# Fitting a minibinder to a HicB antitoxin

A lone tryptophan sits in a strand of this binding site, which also takes in several phenylalanines and an acidic tail. It belongs to our target, a type II toxin-antitoxin system HicB family antitoxin from Halomonas.

The target sequence: MNRQRELIYDVGTRCVSSTLGRYEAFAPDLPGFRVEMDSEFGAYRQAQQALIEHLASLSAAGKSIPVPQMNGRYLGDKHYAGVVWHFLKVNLGPRKAGTPMVEPVFPDFLEDEFTHLD

The starting design, a 94-residue minibinder: MISKEEVKKELLKAIEKFEKVYKENKDNIKKLEKYFDKEYSKILPLIAEFVKSKGFSDKKILLAYSKLNYYFMAAVINEDFKKSMKKLKKIINS

Modelled complex:
Amino acid sequence: MNRQRELIYDVGTRCVSSTLGRYEAFAPDLPGFRVEMDSEFGAYRQAQQALIEHLASLSAAGKSIPVPQMNGRYLGDKHYAGVVWHFLKVNLGPRKAGTPMVEPVFPDFLEDEFTHLD
Amino acid sequence: MISKEEVKKELLKAIEKFEKVYKENKDNIKKLEKYFDKEYSKILPLIAEFVKSKGFSDKKILLAYSKLNYYFMAAVINEDFKKSMKKLKKIINS
């Protein structure tokens, strides 16, 4: 009966060439998912649309959608130095009116560490 | 080094300018995206300086940085510009 299984992917953006002005967006938990653009904002914006297309491609191929690891696990990982981390929620099932298939979020359990600023 | 108050003022100034550009160009989403894209690289270091001034642990610095970036990006992408800017100002002023 639990219908609250939400897929939230950690999406990283970073500069891949400062000389050429190239930036990437990628998701460690989605093999083969990568976007490259001429700005970091552009890479992040394009990643949202590309995620929709990537999931549609997996579905068309009869492949299961990878289950993301615990969100925030890549924060501070030396393998991903220079990465700005984002979180994209995927709404695969029935959605509230006006809710897009993919949307930026900030996961609630990460909020607890931030709300203690006072 | 830049004081906490100066970084805060520069961030609020950037937000107010962004709000003005948004109001003047709300019918032209591509122009808004181009403006934000150009300005985002200038805003990132200010966010980093602001978060560092809070004296957080390394992980909390990364989380706070990610959250502030979320509100800047959501303002343009999620089509809820006013809400995102209001939350961002609240965090900066806290």

Nobody has measured binding here; every structure and outcome is a computed prediction. In each round, a script mutates the binder, and the variant is compared with the running best, initially the starting design.

## The binder's flanks

Does F36V/N78Y favour binding or disfavour it? The prediction disfavours it. Binder Phe36, in helix 2, rests against target Phe41, and the loop residue Asn78 against target Pro104. The variant has no reliable pose, so either the lost ring or the added bulk could be responsible.

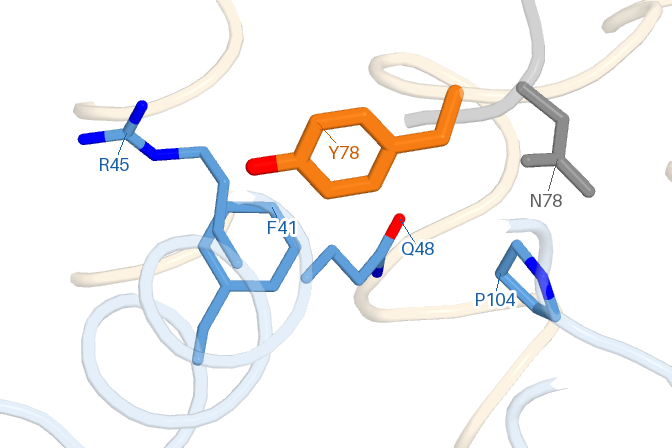
N78Y laid onto the earlier pose near target Phe41, Arg45 and Pro104, with the old side chain gray, the new one orange and target residues blue. Here and below, any dashes link polar atoms that lie close in one sampled model; the description keeps to bonds found in a majority of the models.

Is K13E predicted to bind more poorly than the running best? Yes, it is. Binder Lys13, in helix 1, has no persistent contact with the target, yet reversing its charge leaves the pose uncertain. The contacts don't explain why.

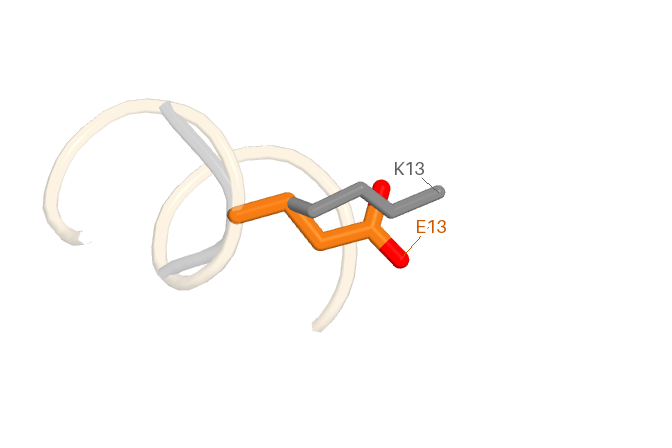
K13E laid onto the earlier pose, with no target residue near enough to draw.

## Along helix 3

Does K67F make the binder bind better? No, predicted binding is worse. Binder Lys67 lies against target Phe106 and Phe114 and forms a salt bridge with Glu111. A rigid, uncharged ring cannot make that bridge and may fit poorly, though no dependable pose emerges to show it.

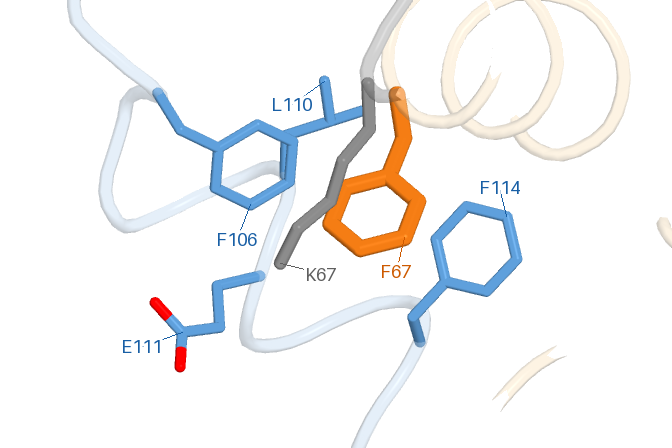
K67F beside target Phe106, Glu111 and Phe114.

What does F36L/Y70L do to binding? It impairs predicted binding severely, leaving no trustworthy pose. Binder Phe36 covers target Phe41, while Tyr70 spans target Pro104, Val105 and Phe106. Leucine offers less flat surface than either ring, but this round cannot divide the blame.

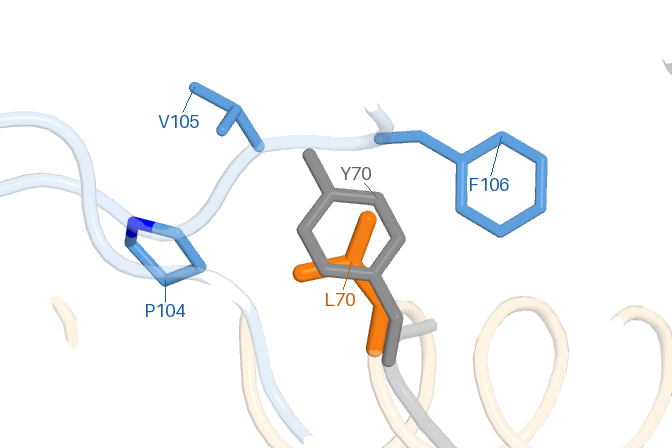
Y70L beside target Pro104, Val105 and Phe106.

True or false: A64I would outperform the running best. False, it is predicted to underperform. Binder Ala64 nestles against target Phe114, and with isoleucine the pose becomes uncertain. A branched side chain may crowd this spot in the starting design.

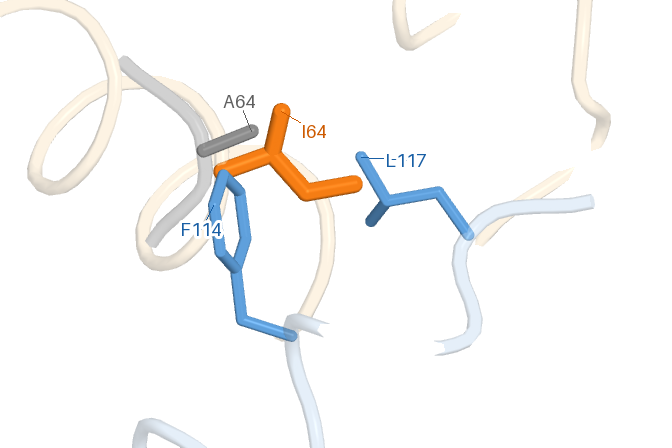
A64I beside target Phe114 and Leu117.

How does L62D/A64I/S66A affect the bound state? The model stabilises it, and this variant becomes the running best. Binder Asp62 keeps leucine's contact with target Leu75 and adds a hydrogen bond to the Gly76 backbone, a natural partner for a carboxylate. Binder Ala66 trades serine's hydrogen bond to the target Trp85 backbone for packing against that residue, and Ile64 meets target Leu117 instead of Phe114.

Elsewhere, binder Lys59 reaches target Leu75 and Leu63 reaches target Phe106, while Phe36 leaves target Phe41. A64I hurt on its own, so its effect may depend on its neighbours, or they may outweigh it.

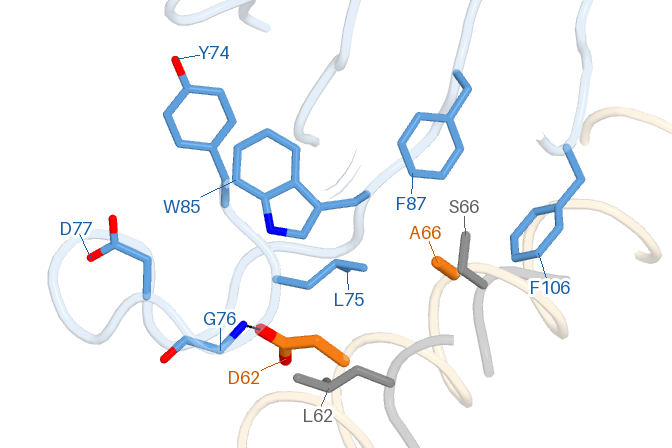
L62D and S66A beside target Leu75, Gly76 and Trp85.

## Around the edges of the interface

Does E33R/K90L favour binding or disfavour it? Neither, the prediction suggests, and the running best stands. Binder Glu33, in helix 2, touches target Phe41 and forms a salt bridge with Arg45. Arginine instead brings like charges together, so the tie suggests that the bridge is dispensable. Binder position 90, in helix 4, makes no lasting contact either way.

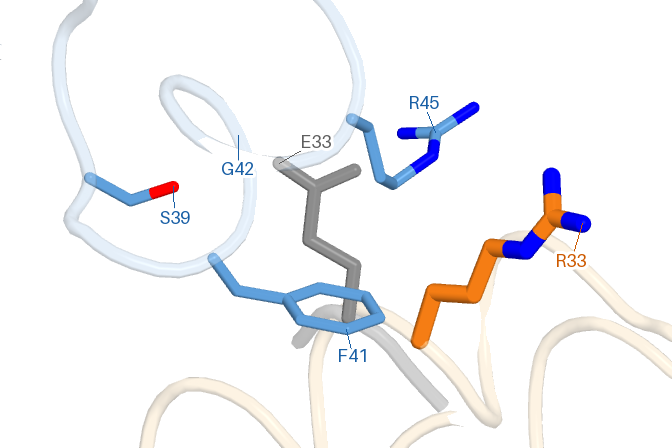
E33R beside target Phe41 and Arg45.

Is D58K/K82L predicted to bind more poorly than the running best? No, it is expected to bind more strongly, and both mutations are carried forward. Binder Asp58, early in helix 3, touches only target Gly76. Lysine extends along Gly76, Asp77 and Lys78, and its positive charge may suit the acidic Asp77.

Binder position 82, in helix 4, stays clear of the target, though an indirect contribution is possible. Binder Lys87 also gains a hydrogen bond to the target Thr115 backbone, while Asp37 loses one to target Ser39.

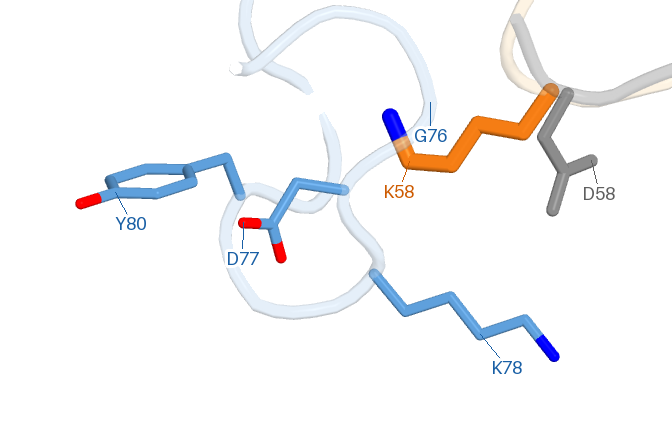
D58K beside target Gly76, Asp77 and Lys78.

## The loop and strand facing helix 3

Does K58E/D62E/K67Y make the binder bind better? No, predicted binding is far worse, with no credible pose. Binder Glu58 would bring negative charge toward target Asp77, the longer Glu62 could overshoot the target Gly76 backbone, and Tyr67 cannot form the salt bridge to target Glu111. Any of these might contribute.

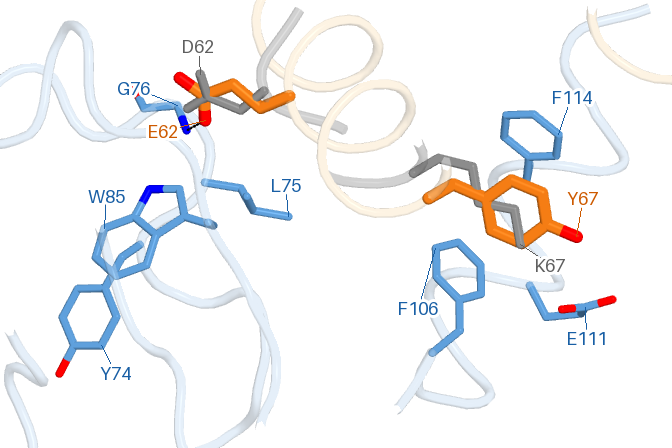
D62E and K67Y with target Leu75, Gly76, Phe106 and Glu111.

And A66I? It impairs predicted binding severely. Binder Ala66 only grazes target Trp85, Phe87 and Phe106, whereas isoleucine presses against Leu75, Phe87 and Phe106. The pose shifts, and binder Lys58 loses its hold on the target loop from Gly76 to Lys78. The extra bulk seems to lever the helix out of place.

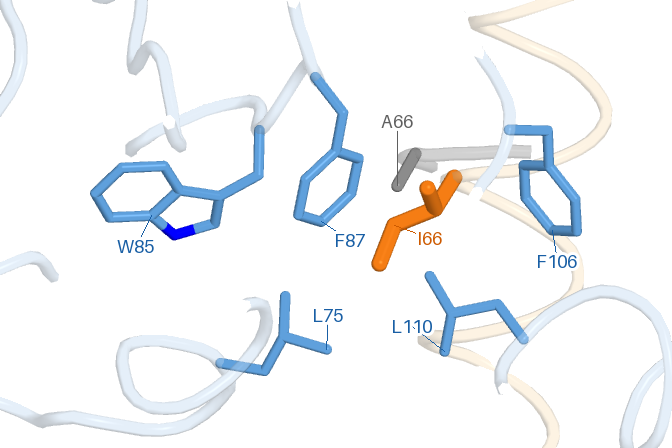
A66I among target Leu75, Trp85, Phe87 and Phe106.

## Between the target's aromatic patches

True or false: A74D/V76F would outperform the running best. False, it falls short in the prediction. Binder Ala74, at the end of helix 3, sits against target Tyr44 and Pro104. Aspartate keeps this packing and hydrogen-bonds to Tyr44. In the binder's next loop, Val76 brushes target Pro104, but phenylalanine finds no steady partner. Binder Lys87 also loses its contacts with target Phe114 and Thr115, which may outweigh the new bond.

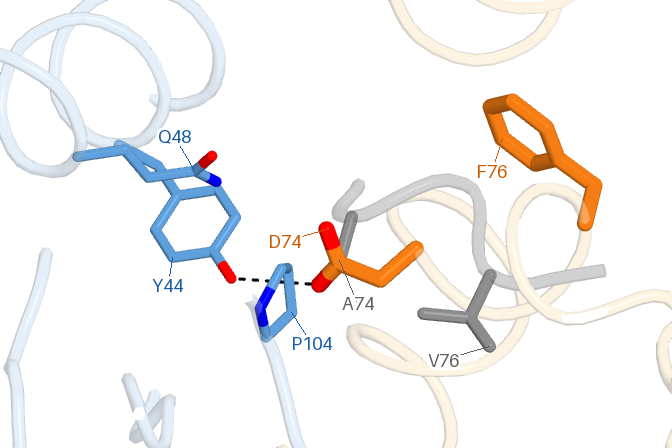
A74D and V76F near target Tyr44 and Pro104.

How does D37N/I64W affect the bound state? It is strongly destabilised in the model. Binder Asp37, in helix 2, skims target Phe41, while asparagine packs against it and hydrogen-bonds to Ser39. Binder position 64 switches from target Leu117 to Phe114. Binder Lys87 loses its bond to target Thr115, and Ile91 leaves target Leu117. Tryptophan may be prying the tail away from helix 4, but neither mutation is tested alone.

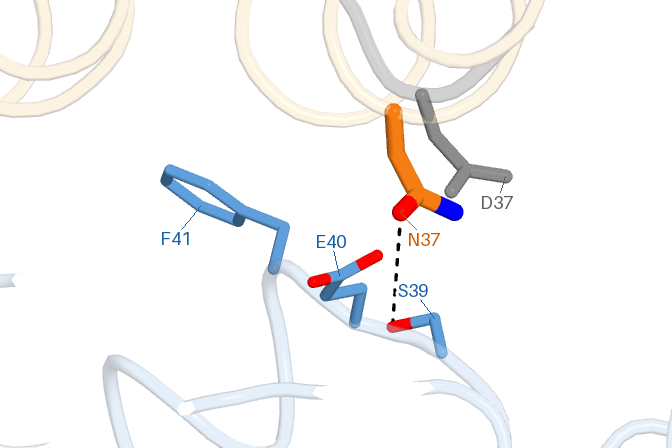
D37N near target Ser39, Glu40 and Phe41, with the old binder laid onto the new pose.

Does K60I/K67V/A74E favour binding or disfavour it? Neither, by this prediction, so nothing is carried forward. Binder Ile60 still packs against target Leu117 but lacks lysine's hydrogen bond to its backbone. Binder Val67 gives up the salt bridge to target Glu111, keeps Phe106 and Phe114, and adds Leu110. Binder Glu74 gains a hydrogen bond to target Tyr44. Gains and losses may cancel, but the Glu111 bridge is apparently not essential in this combination.

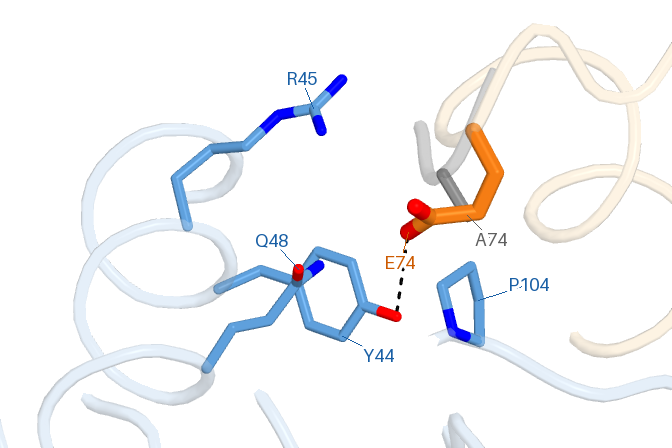
A74E beside target Tyr44 and Pro104.

Is Y70L, by itself, predicted to bind more poorly than the running best? Yes, it is. Leucine keeps the binder's contacts with target Pro104 and Val105 but no longer reaches Phe106. Binder Leu63 picks up that ring, apparently without making up for the tyrosine's broad face.

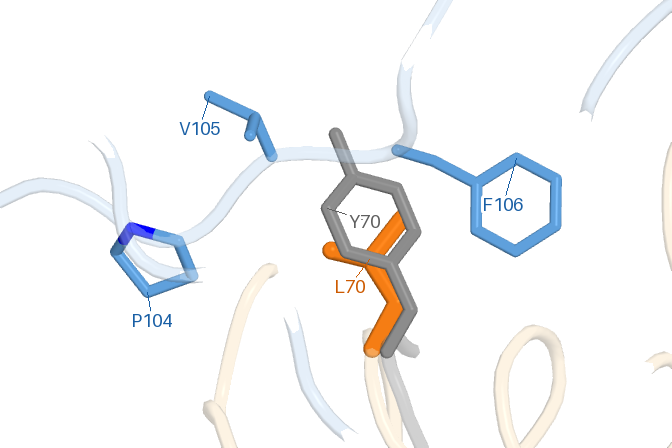
Y70L against target Pro104, Val105 and Phe106.

Does L88I make the binder bind better? Yes, predicted binding goes up, giving a new running best. Binder Leu88, in helix 4, has no steady target contact, whereas isoleucine packs against target Phe114. Branching nearer the backbone may place its hydrophobic surface better. Binder Lys60 also gains a hydrogen bond to the target Asp118 backbone, while Ile64 leaves target Leu117.

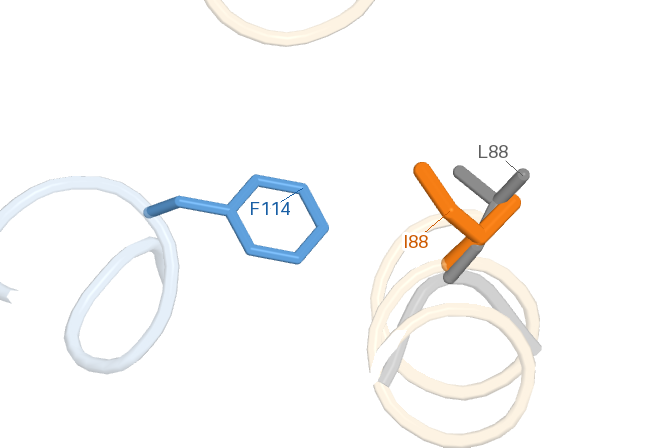
L88I beside target Phe114.

What does M73N do to binding? It impairs it in the prediction. Binder Met73, in helix 3, lies among target Phe41, Tyr44 and His86, but the shorter, polar asparagine reaches only Phe41. Binder Lys60 also loses its bond to target Asp118. Methionine's long, flexible side chain probably fills this aromatic nook better.

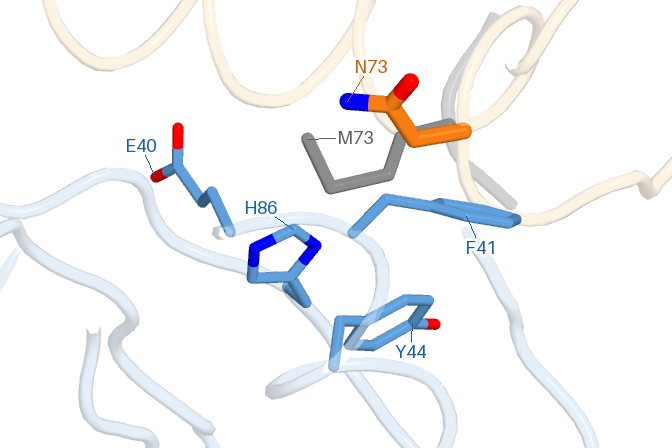
M73N among target Phe41, Tyr44 and His86.

## What this target wants

The overall best carries D58K/L62D/A64I/S66A/K82L/L88I. It is predicted to bind far better than the starting design, with a confidently modelled interface.

Its sequence: MISKEEVKKELLKAIEKFEKVYKENKDNIKKLEKYFDKEYSKILPLIAEFVKSKGFSKKKIDLIYAKLNYYFMAAVINEDFLKSMKKIKKIINS

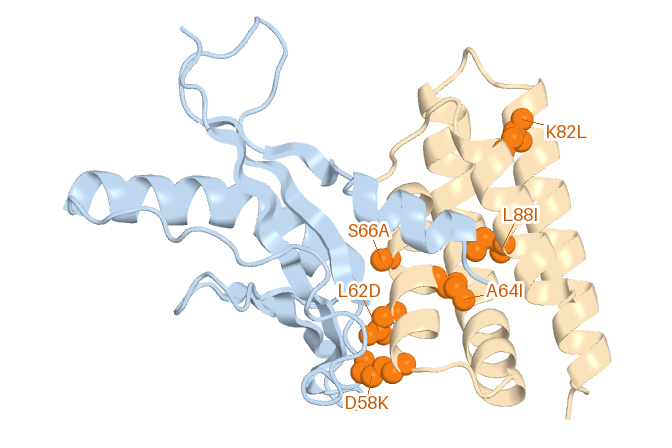
The final complex, with the target pale blue, the binder pale orange and side chains that differ from the start as orange spheres.

The predictions favour an interface carried by binder helix 3. At its start, Lys58 and Asp62 grip the target loop around Gly76, though each arrived alongside other mutations. Hydrophobic binder Leu63 lies against target Leu75, Leu110 and Phe114. Further along, the models prefer aromatic Tyr70 over target Pro104 to Phe106, and long, nonpolar Met73 among target Phe41, Tyr44 and His86.

The target's tail is held by binder Lys60 and Lys87, which hydrogen-bond to its backbone, and by Ile88 and Ile91, which pack against target Phe114 and Leu117. The helix 2 salt bridge seems to matter less.

The predictions argue for keeping binder position 66 small and avoiding rings at 67, where lysine suits and valine is tolerated in combination. Tryptophan at 64 is suspect, and even isoleucine there fares well only in company. Shortening the side chains at 70 or 73 costs predicted binding, and an added contact is a poor bargain if it loosens the hold on the target's loop or tail.